Target, a DUF6883 domain-containing protein from an unclassified Okeania (possibly just one domain of it): MWEQLEKDLREQILTLEAQPTLKTKYGQKYQIIGSLNCPNGFILNIKTIWIVTEKITKFVTLFPAQER

Starting nanobody (VHH, 124 residues): QVQLVESGGGLVQPGGSLRLSCAASGFTSNILAMAWFRQAPGKEREGVSWLLSLTGSTTYVDSVKDRFTISRHNANNTVYLQMNMLKPEDTAIYYCAAASAIGPEPDERYFAYWGQGTQVTVSS

The two are predicted to dock like this:
Amino acid sequence: MWEQLEKDLREQILTLEAQPTLKTKYGQKYQIIGSLNCPNGFILNIKTIWIVTEKITKFVTLFPAQER
Amino acid sequence: QVQLVESGGGLVQPGGSLRLSCAASGFTSNILAMAWFRQAPGKEREGVSWLLSLTGSTTYVDSVKDRFTISRHNANNTVYLQMNMLKPEDTAIYYCAAASAIGPEPDERYFAYWGQGTQVTVSS
């Protein structure tokens, strides 16, 4: 279980501008690209995927942000 | 392309120790997690230990907690599995794996890169 990672994502990433990507039967997917401050002092550029329903925002996956 | 090479397997008596190494080469900047999996004869492959590169967080399957330790040496992109107090049931081929995506739970599906495996045999 990655509890600290999910807390960091909700505090640092979920507050950024989200882009809707795909509507599914489970809810609307959103993508958020941003920088994550890690506990060891590193800053990582990541893309995160979330599913949003009426009452729940659920973390789905994250990847490294692609280089241009 | 990421390549993973395991080493350090062998034959050891019960109660003994081994240290497995996994050397990663290629384009490793996109790797977000490293893990060890194992497959015993006649059984399905199972996760043993996971390390998130993002946070340094580690987790272990219950059967190896307090006996196995996963660690990473960032300077040479090597991940280790220190195995102490080995038991016959730890006998398996041990695989190193890497993920470029992470979900809310550890899951084999996130691991796209795999080594060839190294045999660990624990026998008296």
């Amino acid at each position: 279980m990655w509890e600290q990672l999910e807390k960091d994502l909700r505090e640092q990433i979920l507050t950024l501008e989200a882009q809707p990507t795909l509507k599914t039967k489970y809810g609307q997917k959103y993508q958020i690209i941003g920088s994550l401050n890690c506990p060891n002092g590193f800053i990582l550029n990541i893309k995160t995927i979330w599913i949003v329903t009426e009452k729940i925002t659920k973390f789905v996956t994250l990847f490294p942000a692609q280089e241009r | 392309q990421v390549q993973l090479v395991e080493s350090g397997g062998g034959l050891v008596q019960p109660g003994g120790s081994l240290r497995l190494s996994c050397a990663a080469s290629g384009f490793t900047s996109n790797i977000l997690a490293m893990a060890w999996f194992r497959q015993a004869p006649g059984k399905e492959r199972e996760g043993v230990s996971w390390l998130l590169s993002l946070t340094g967080s580690t987790t272990y399957v219950d059967s190896v907690k307090d006996r196995f330790t996963i660690s990473r040496h960032n300077a040479n992109n090597t991940v280790y599995l220190q195995m102490n107090m080995l038991k016959p049931e730890d006998t398996a081929i041990y695989y190193c794996a890497a993920a470029s995506a992470i979900g809310p739970e550890p899951d084999e599906r996130y691991f796209a890169y795999w080594g060839q495996g190294t045999q660990v045999t624990v026998s008296s």

The site combines the target's N-terminal segment, including W2 and L5, with strand residues F59 to P64 and a patch around P39 and L44. The nanobody meets it mostly through nonpolar packing, while CDR3 makes a backbone hydrogen bond with target L62. Numbering is sequential along each chain and follows no antibody scheme. All structures and outcomes here come from computation, and none has been measured at the bench.

## Variant 1: N30R

N30, in the binder's CDR1, rests against target P64. Putting arginine there is predicted to be neutral, so the starting design remains the running best. R30 forms a salt bridge with target E67, but the charge pair may only just repay the cost of desolvating and ordering a long side chain.

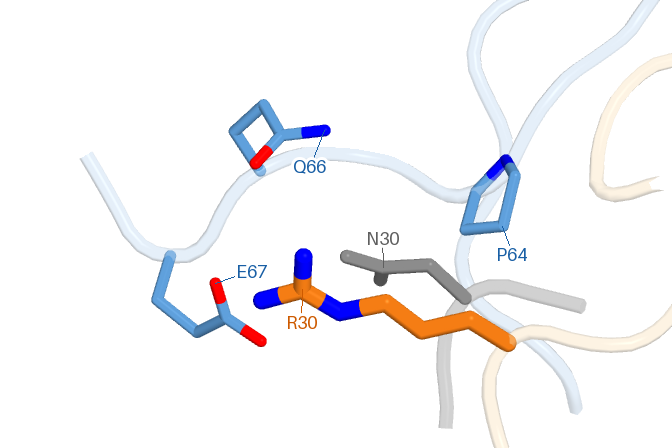
N30R near target P64, Q66 and E67, with the old side chain gray, the new one orange and target residues blue. The close-ups each come from a single predicted structure, whose polar contacts are dashed; some don't hold up in repeat predictions, and the text doesn't count them.

## Variant 2: I102V

In CDR3, I102 lies against target L62, and their backbones share a hydrogen bond. Valine ranks better and is carried forward. It keeps both interactions and adds a backbone hydrogen bond to target T61, while binder P104 gains one to the backbone of target W2. Trimming one carbon probably lets the loop sit closer.

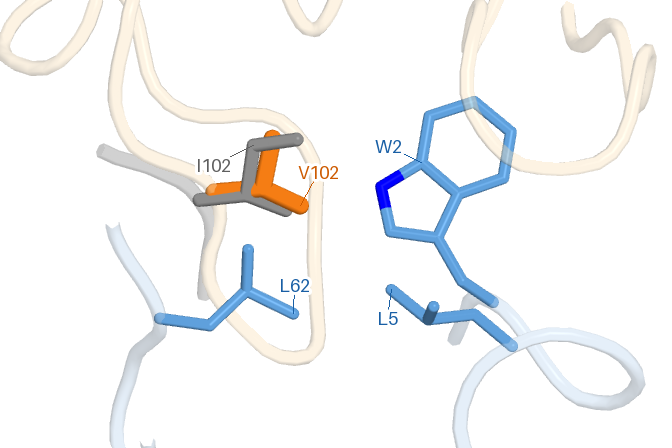
I102V with target W2, L5 and L62.

## Variant 3: L54I

L54 of CDR2 touches target L5 and L62. With isoleucine the ranking hardly moves, and leucine stays. I54 reaches target C38 and L44 as well, but binder V102 loses its hydrogen bond to target T61, so gain and loss may cancel.

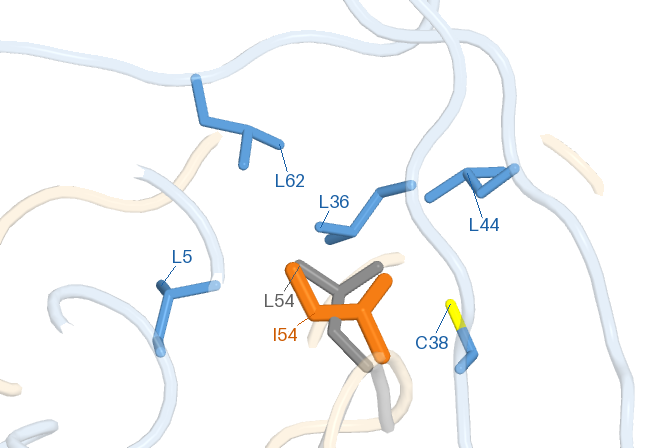
L54I among target L5, L36, C38, L44 and L62.

## Variant 4: A101T

The small CDR3 residue A101 sits against target F63. Threonine is predicted to destabilize the complex severely and is dropped. The variant cannot be placed on the target with confidence. One plausible reason is that a branched, polar side chain does not fit where the methyl group did.

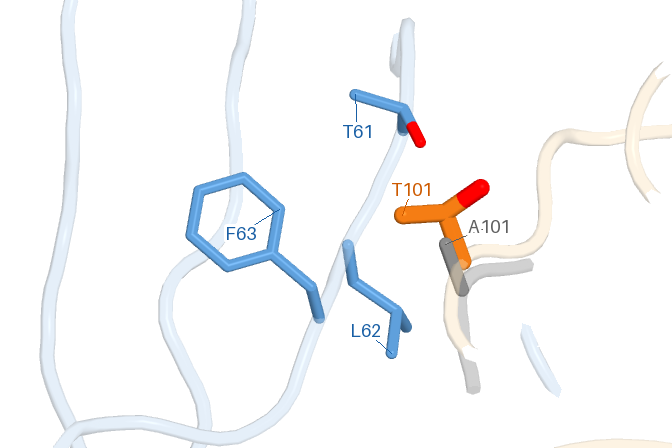
A101T beside target T61, L62 and F63.

## Variant 5: L52D

Binder L52, in CDR2, contacts target W2 and L5. Aspartate ranks far worse, so leucine is retained. No reliable binding geometry emerges, probably because the substitution removes hydrophobic packing and pushes a charge against nonpolar side chains.

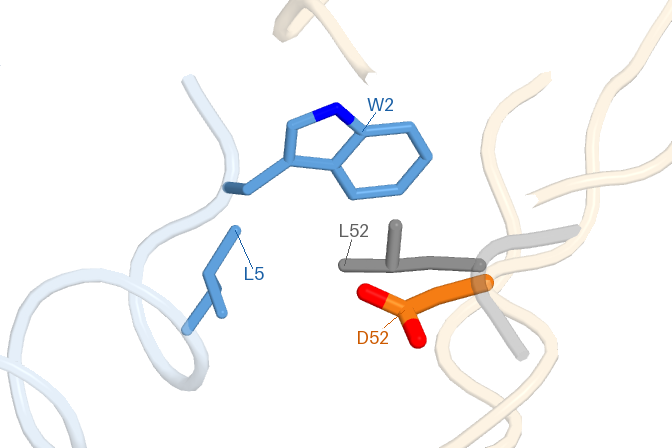
L52D superimposed on the earlier design's pose, with target W2 and L5.

## Variant 6: V102Q

Binder V102 touches target L62 and makes backbone hydrogen bonds with it and with T61. Glutamine is predicted to be strongly deleterious and is not kept. Its contacts are unknown because the modelled arrangement is uncertain. A long polar side chain may be unable to seat this backbone as valine or isoleucine can.

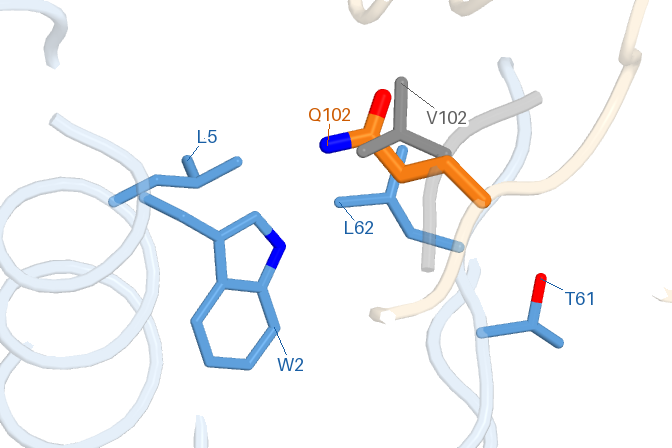
V102Q with target W2, L5, T61 and L62.

## Variant 7: W50Y

W50 of CDR2 leans on target W2. Tyrosine is predicted to stabilize the complex and joins the running best. Y50 has the same partner, so the contacts do not explain the gain, though the smaller ring may fit more comfortably.

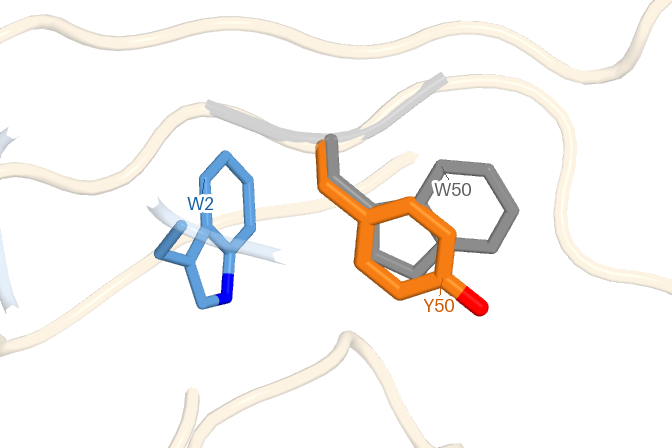
W50Y next to target W2.

## Variant 8: S100T

S100, in CDR3, only grazes target F63 and P64. The threonine variant ranks better and becomes the running best. T100 is just as peripheral, and binder L54 loses a contact with target L44, so nothing at the interface clearly accounts for the result. The branched side chain might steady the loop.

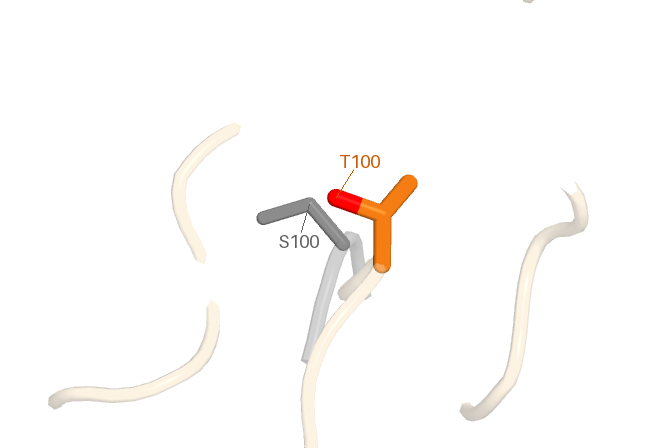
S100T, with no target residue near enough to be drawn.

## Variant 9: S57M

In CDR2, S57 lies against target W2. Methionine ranks far worse and is discarded. M57 still touches W2, but the packing around it shifts: binder L32 and P106 pick up target L62 and M1, respectively, while binder L54 and T55 lose target L5 and Q4. The added nonpolar bulk may nudge CDR2 off the target's helix.

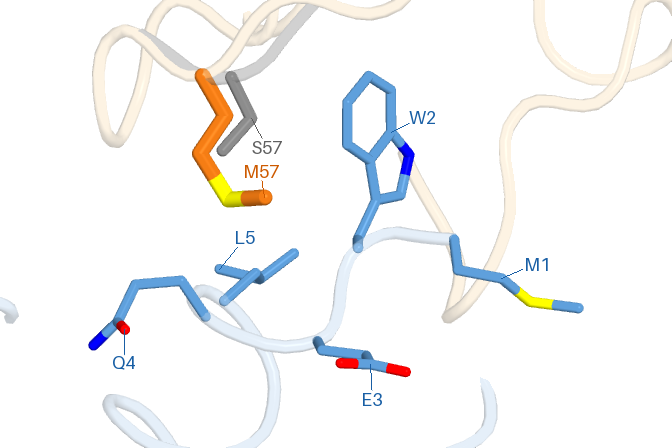
S57M alongside target residues M1 to L5.

## Variant 10: N30G

In the running best, binder N30 now contacts target L44. Glycine is predicted to be highly deleterious, and asparagine stays. G30 makes only a glancing contact with target P64. Since arginine was tolerated earlier, the likely problem is having no side chain at all, which costs packing and loosens CDR1.

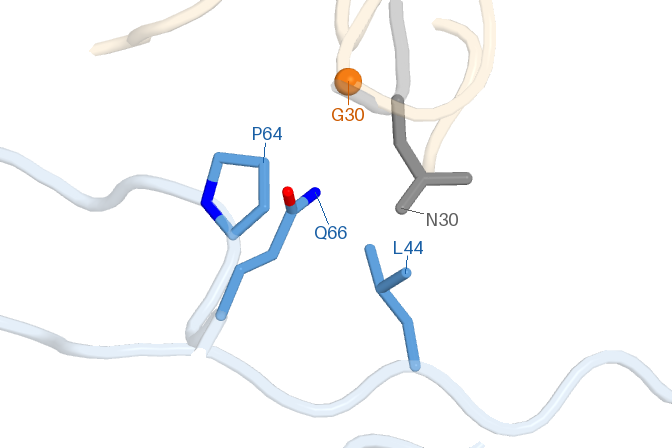
N30G with target L44, P64 and Q66.

## Variant 11: G103A

G103 of CDR3 brushes target W2, L5, F59, V60 and T61. Alanine ranks far below the running best and is rejected. The prediction offers no trustworthy placement for it. With target residues all around, there may be no room for even a methyl group, or the loop may need backbone angles that favor glycine.

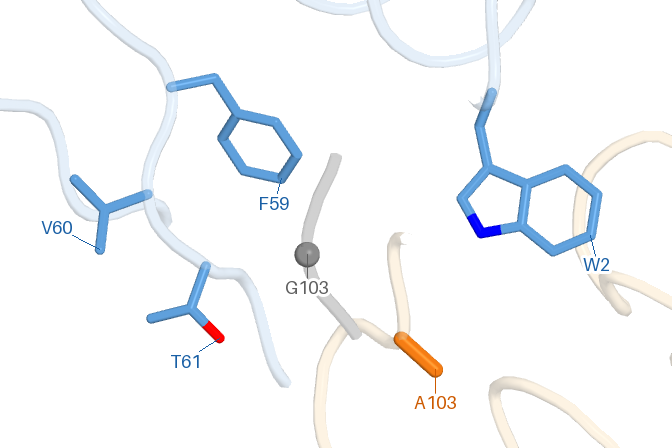
G103A overlaid on the earlier design's pose, with target W2, F59, V60 and T61.

## Variant 12: V102Q

This substitution recurs with Y50 and T100 now in the binder, where V102 still engages target T61 and L62. Again it ranks far worse, and valine stays. The complex is as uncertain as before, suggesting that the intervening changes do not relax the preference for an aliphatic residue here.

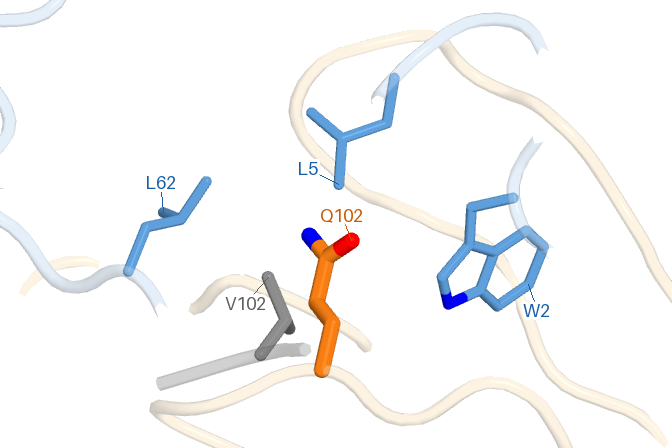
V102Q laid over the earlier design's pose, with target W2, L5 and L62.

## Variant 13: Y50W

Binder Y50 sits against target W2, and this substitution restores the original tryptophan. The reversal is predicted to destabilize the complex, so tyrosine is kept. Both rings touch W2, leaving the cause unclear, but the preference for tyrosine now holds with either serine or threonine at binder position 100.

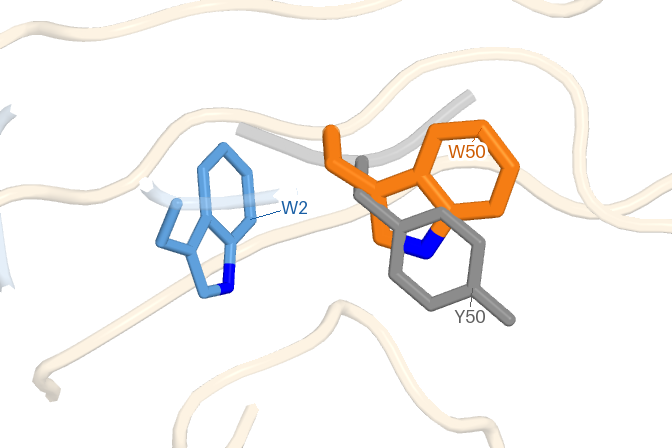
Y50W beside target W2.

## Variant 14: G103D

Binder G103 lies close to target W2, L5 and the F59 to T61 stretch. Aspartate is predicted to be severely deleterious and is set aside. As with alanine, no dependable pose results. The same steric or backbone restriction probably applies, perhaps with the added cost of burying a charge.

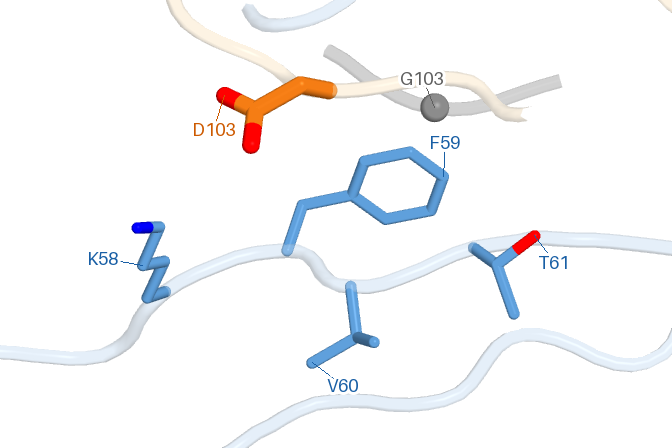
G103D near target K58, F59, V60 and T61.

## Variant 15: L52N

Binder L52 still nestles against target W2 and L5. Asparagine ranks much worse, leaving the running best unchanged. The binder's position again becomes uncertain. Because asparagine is uncharged, the loss of leucine's hydrophobic surface is a likelier common explanation for this and L52D than charge alone.

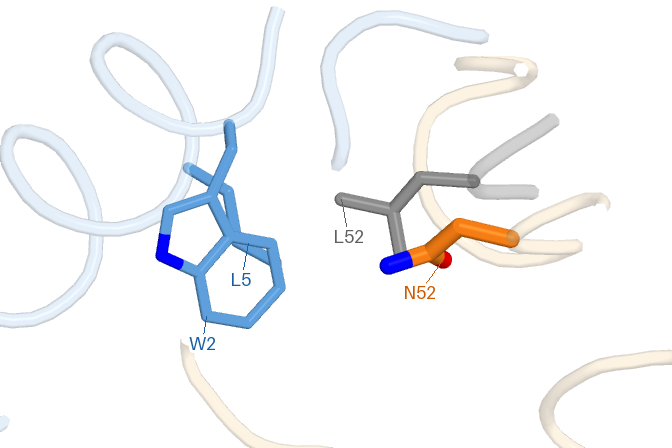
L52N with target W2 and L5.

## Variant 16: E105W

E105, in CDR3, touches target M1. Tryptophan is predicted to destabilize the complex greatly, so glutamate remains. There is no reliable model from which to read new contacts. The large ring may crowd the target's N-terminus or distort the loop between binder P104 and P106.

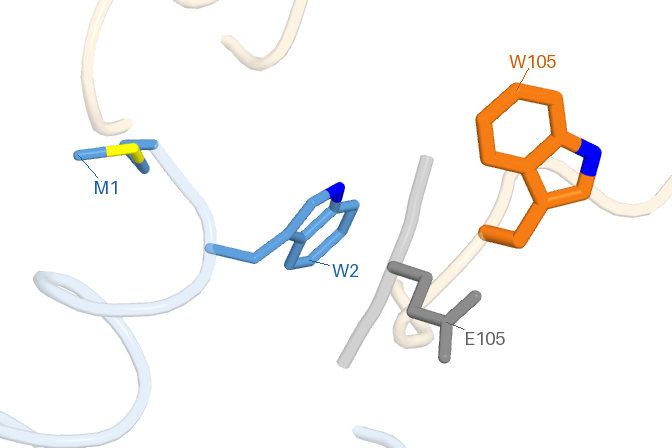
E105W by target M1 and W2.

## Variant 17: T55L

T55 of CDR2 rests on target Q4 and L5. Leucine ranks worse and is not adopted. It keeps those partners and adds target P39, while binder L32 gains target L62. However, binder L54 trades target L5 for L44, and binder V102 loses its hydrogen bond to target T61. The extra packing seems to come at the price of poorer seating elsewhere.

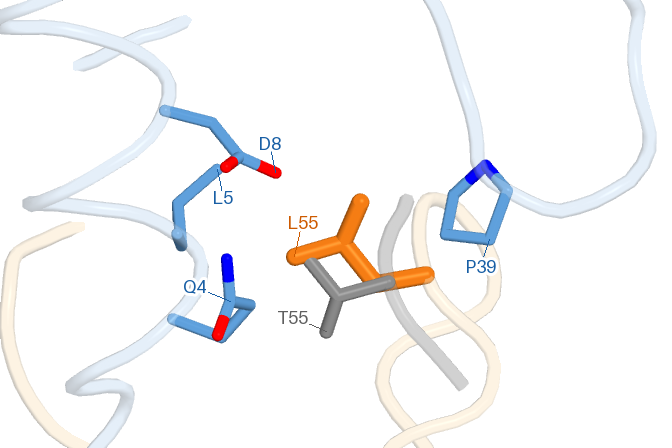
T55L among target Q4, L5, D8 and P39.

## Variant 18: S57E

Binder S57 has target W2 as its packing partner. Glutamate is predicted to be beneficial and is carried forward. E57 lies against target W2 and Q4 and hydrogen-bonds to the backbone of E3, Q4 and L5. These residues begin a helix, where free NH groups and the helix dipole suit a carboxylate. Such capping would explain why glutamate helps where the similarly long methionine does not.

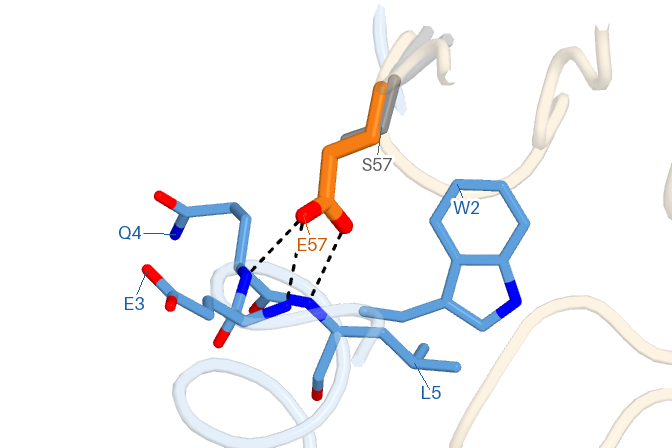
S57E with target W2, E3, Q4 and L5.

## The final design and what the target favors

The best design overall is W50Y + S57E + S100T + I102V: QVQLVESGGGLVQPGGSLRLSCAASGFTSNILAMAWFRQAPGKEREGVSYLLSLTGETTYVDSVKDRFTISRHNANNTVYLQMNMLKPEDTAIYYCAAATAVGPEPDERYFAYWGQGTQVTVSS

It ranks far better than the start, and its interface is predicted with confidence.

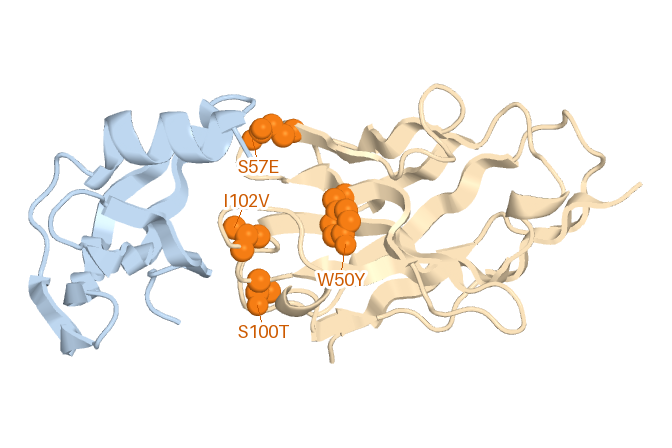
The whole final complex, with the target pale blue, the binder pale orange and side chains that differ from the start as orange spheres.

The predictions favor a binder that surrounds target W2 and L5 with nonpolar surface and caps the adjoining helix. In CDR2, that means tyrosine over tryptophan at 50, leucine at 52, threonine over leucine at 55 and glutamate at 57. Position 54 accepts either leucine or isoleucine.

Along the target's F59 to P64 strand, they favor a closely fitting CDR3 that makes backbone hydrogen bonds, with alanine at 101, valine at 102 and glycine at 103. Threonine at 100 helps, perhaps indirectly. At the edge, binder position 30 tolerates asparagine or arginine. Binder L32, T59, P104 and P106 add packing, and framework N74 hydrogen-bonds to target N40, but none of these was varied.

The changes to avoid, according to the predictions, are polar residues at binder positions 52 and 102, added bulk at 101, 103 and 105, glycine at 30 and methionine at 57. Extra contacts alone are a poor guide, especially when they displace existing packing or a backbone hydrogen bond.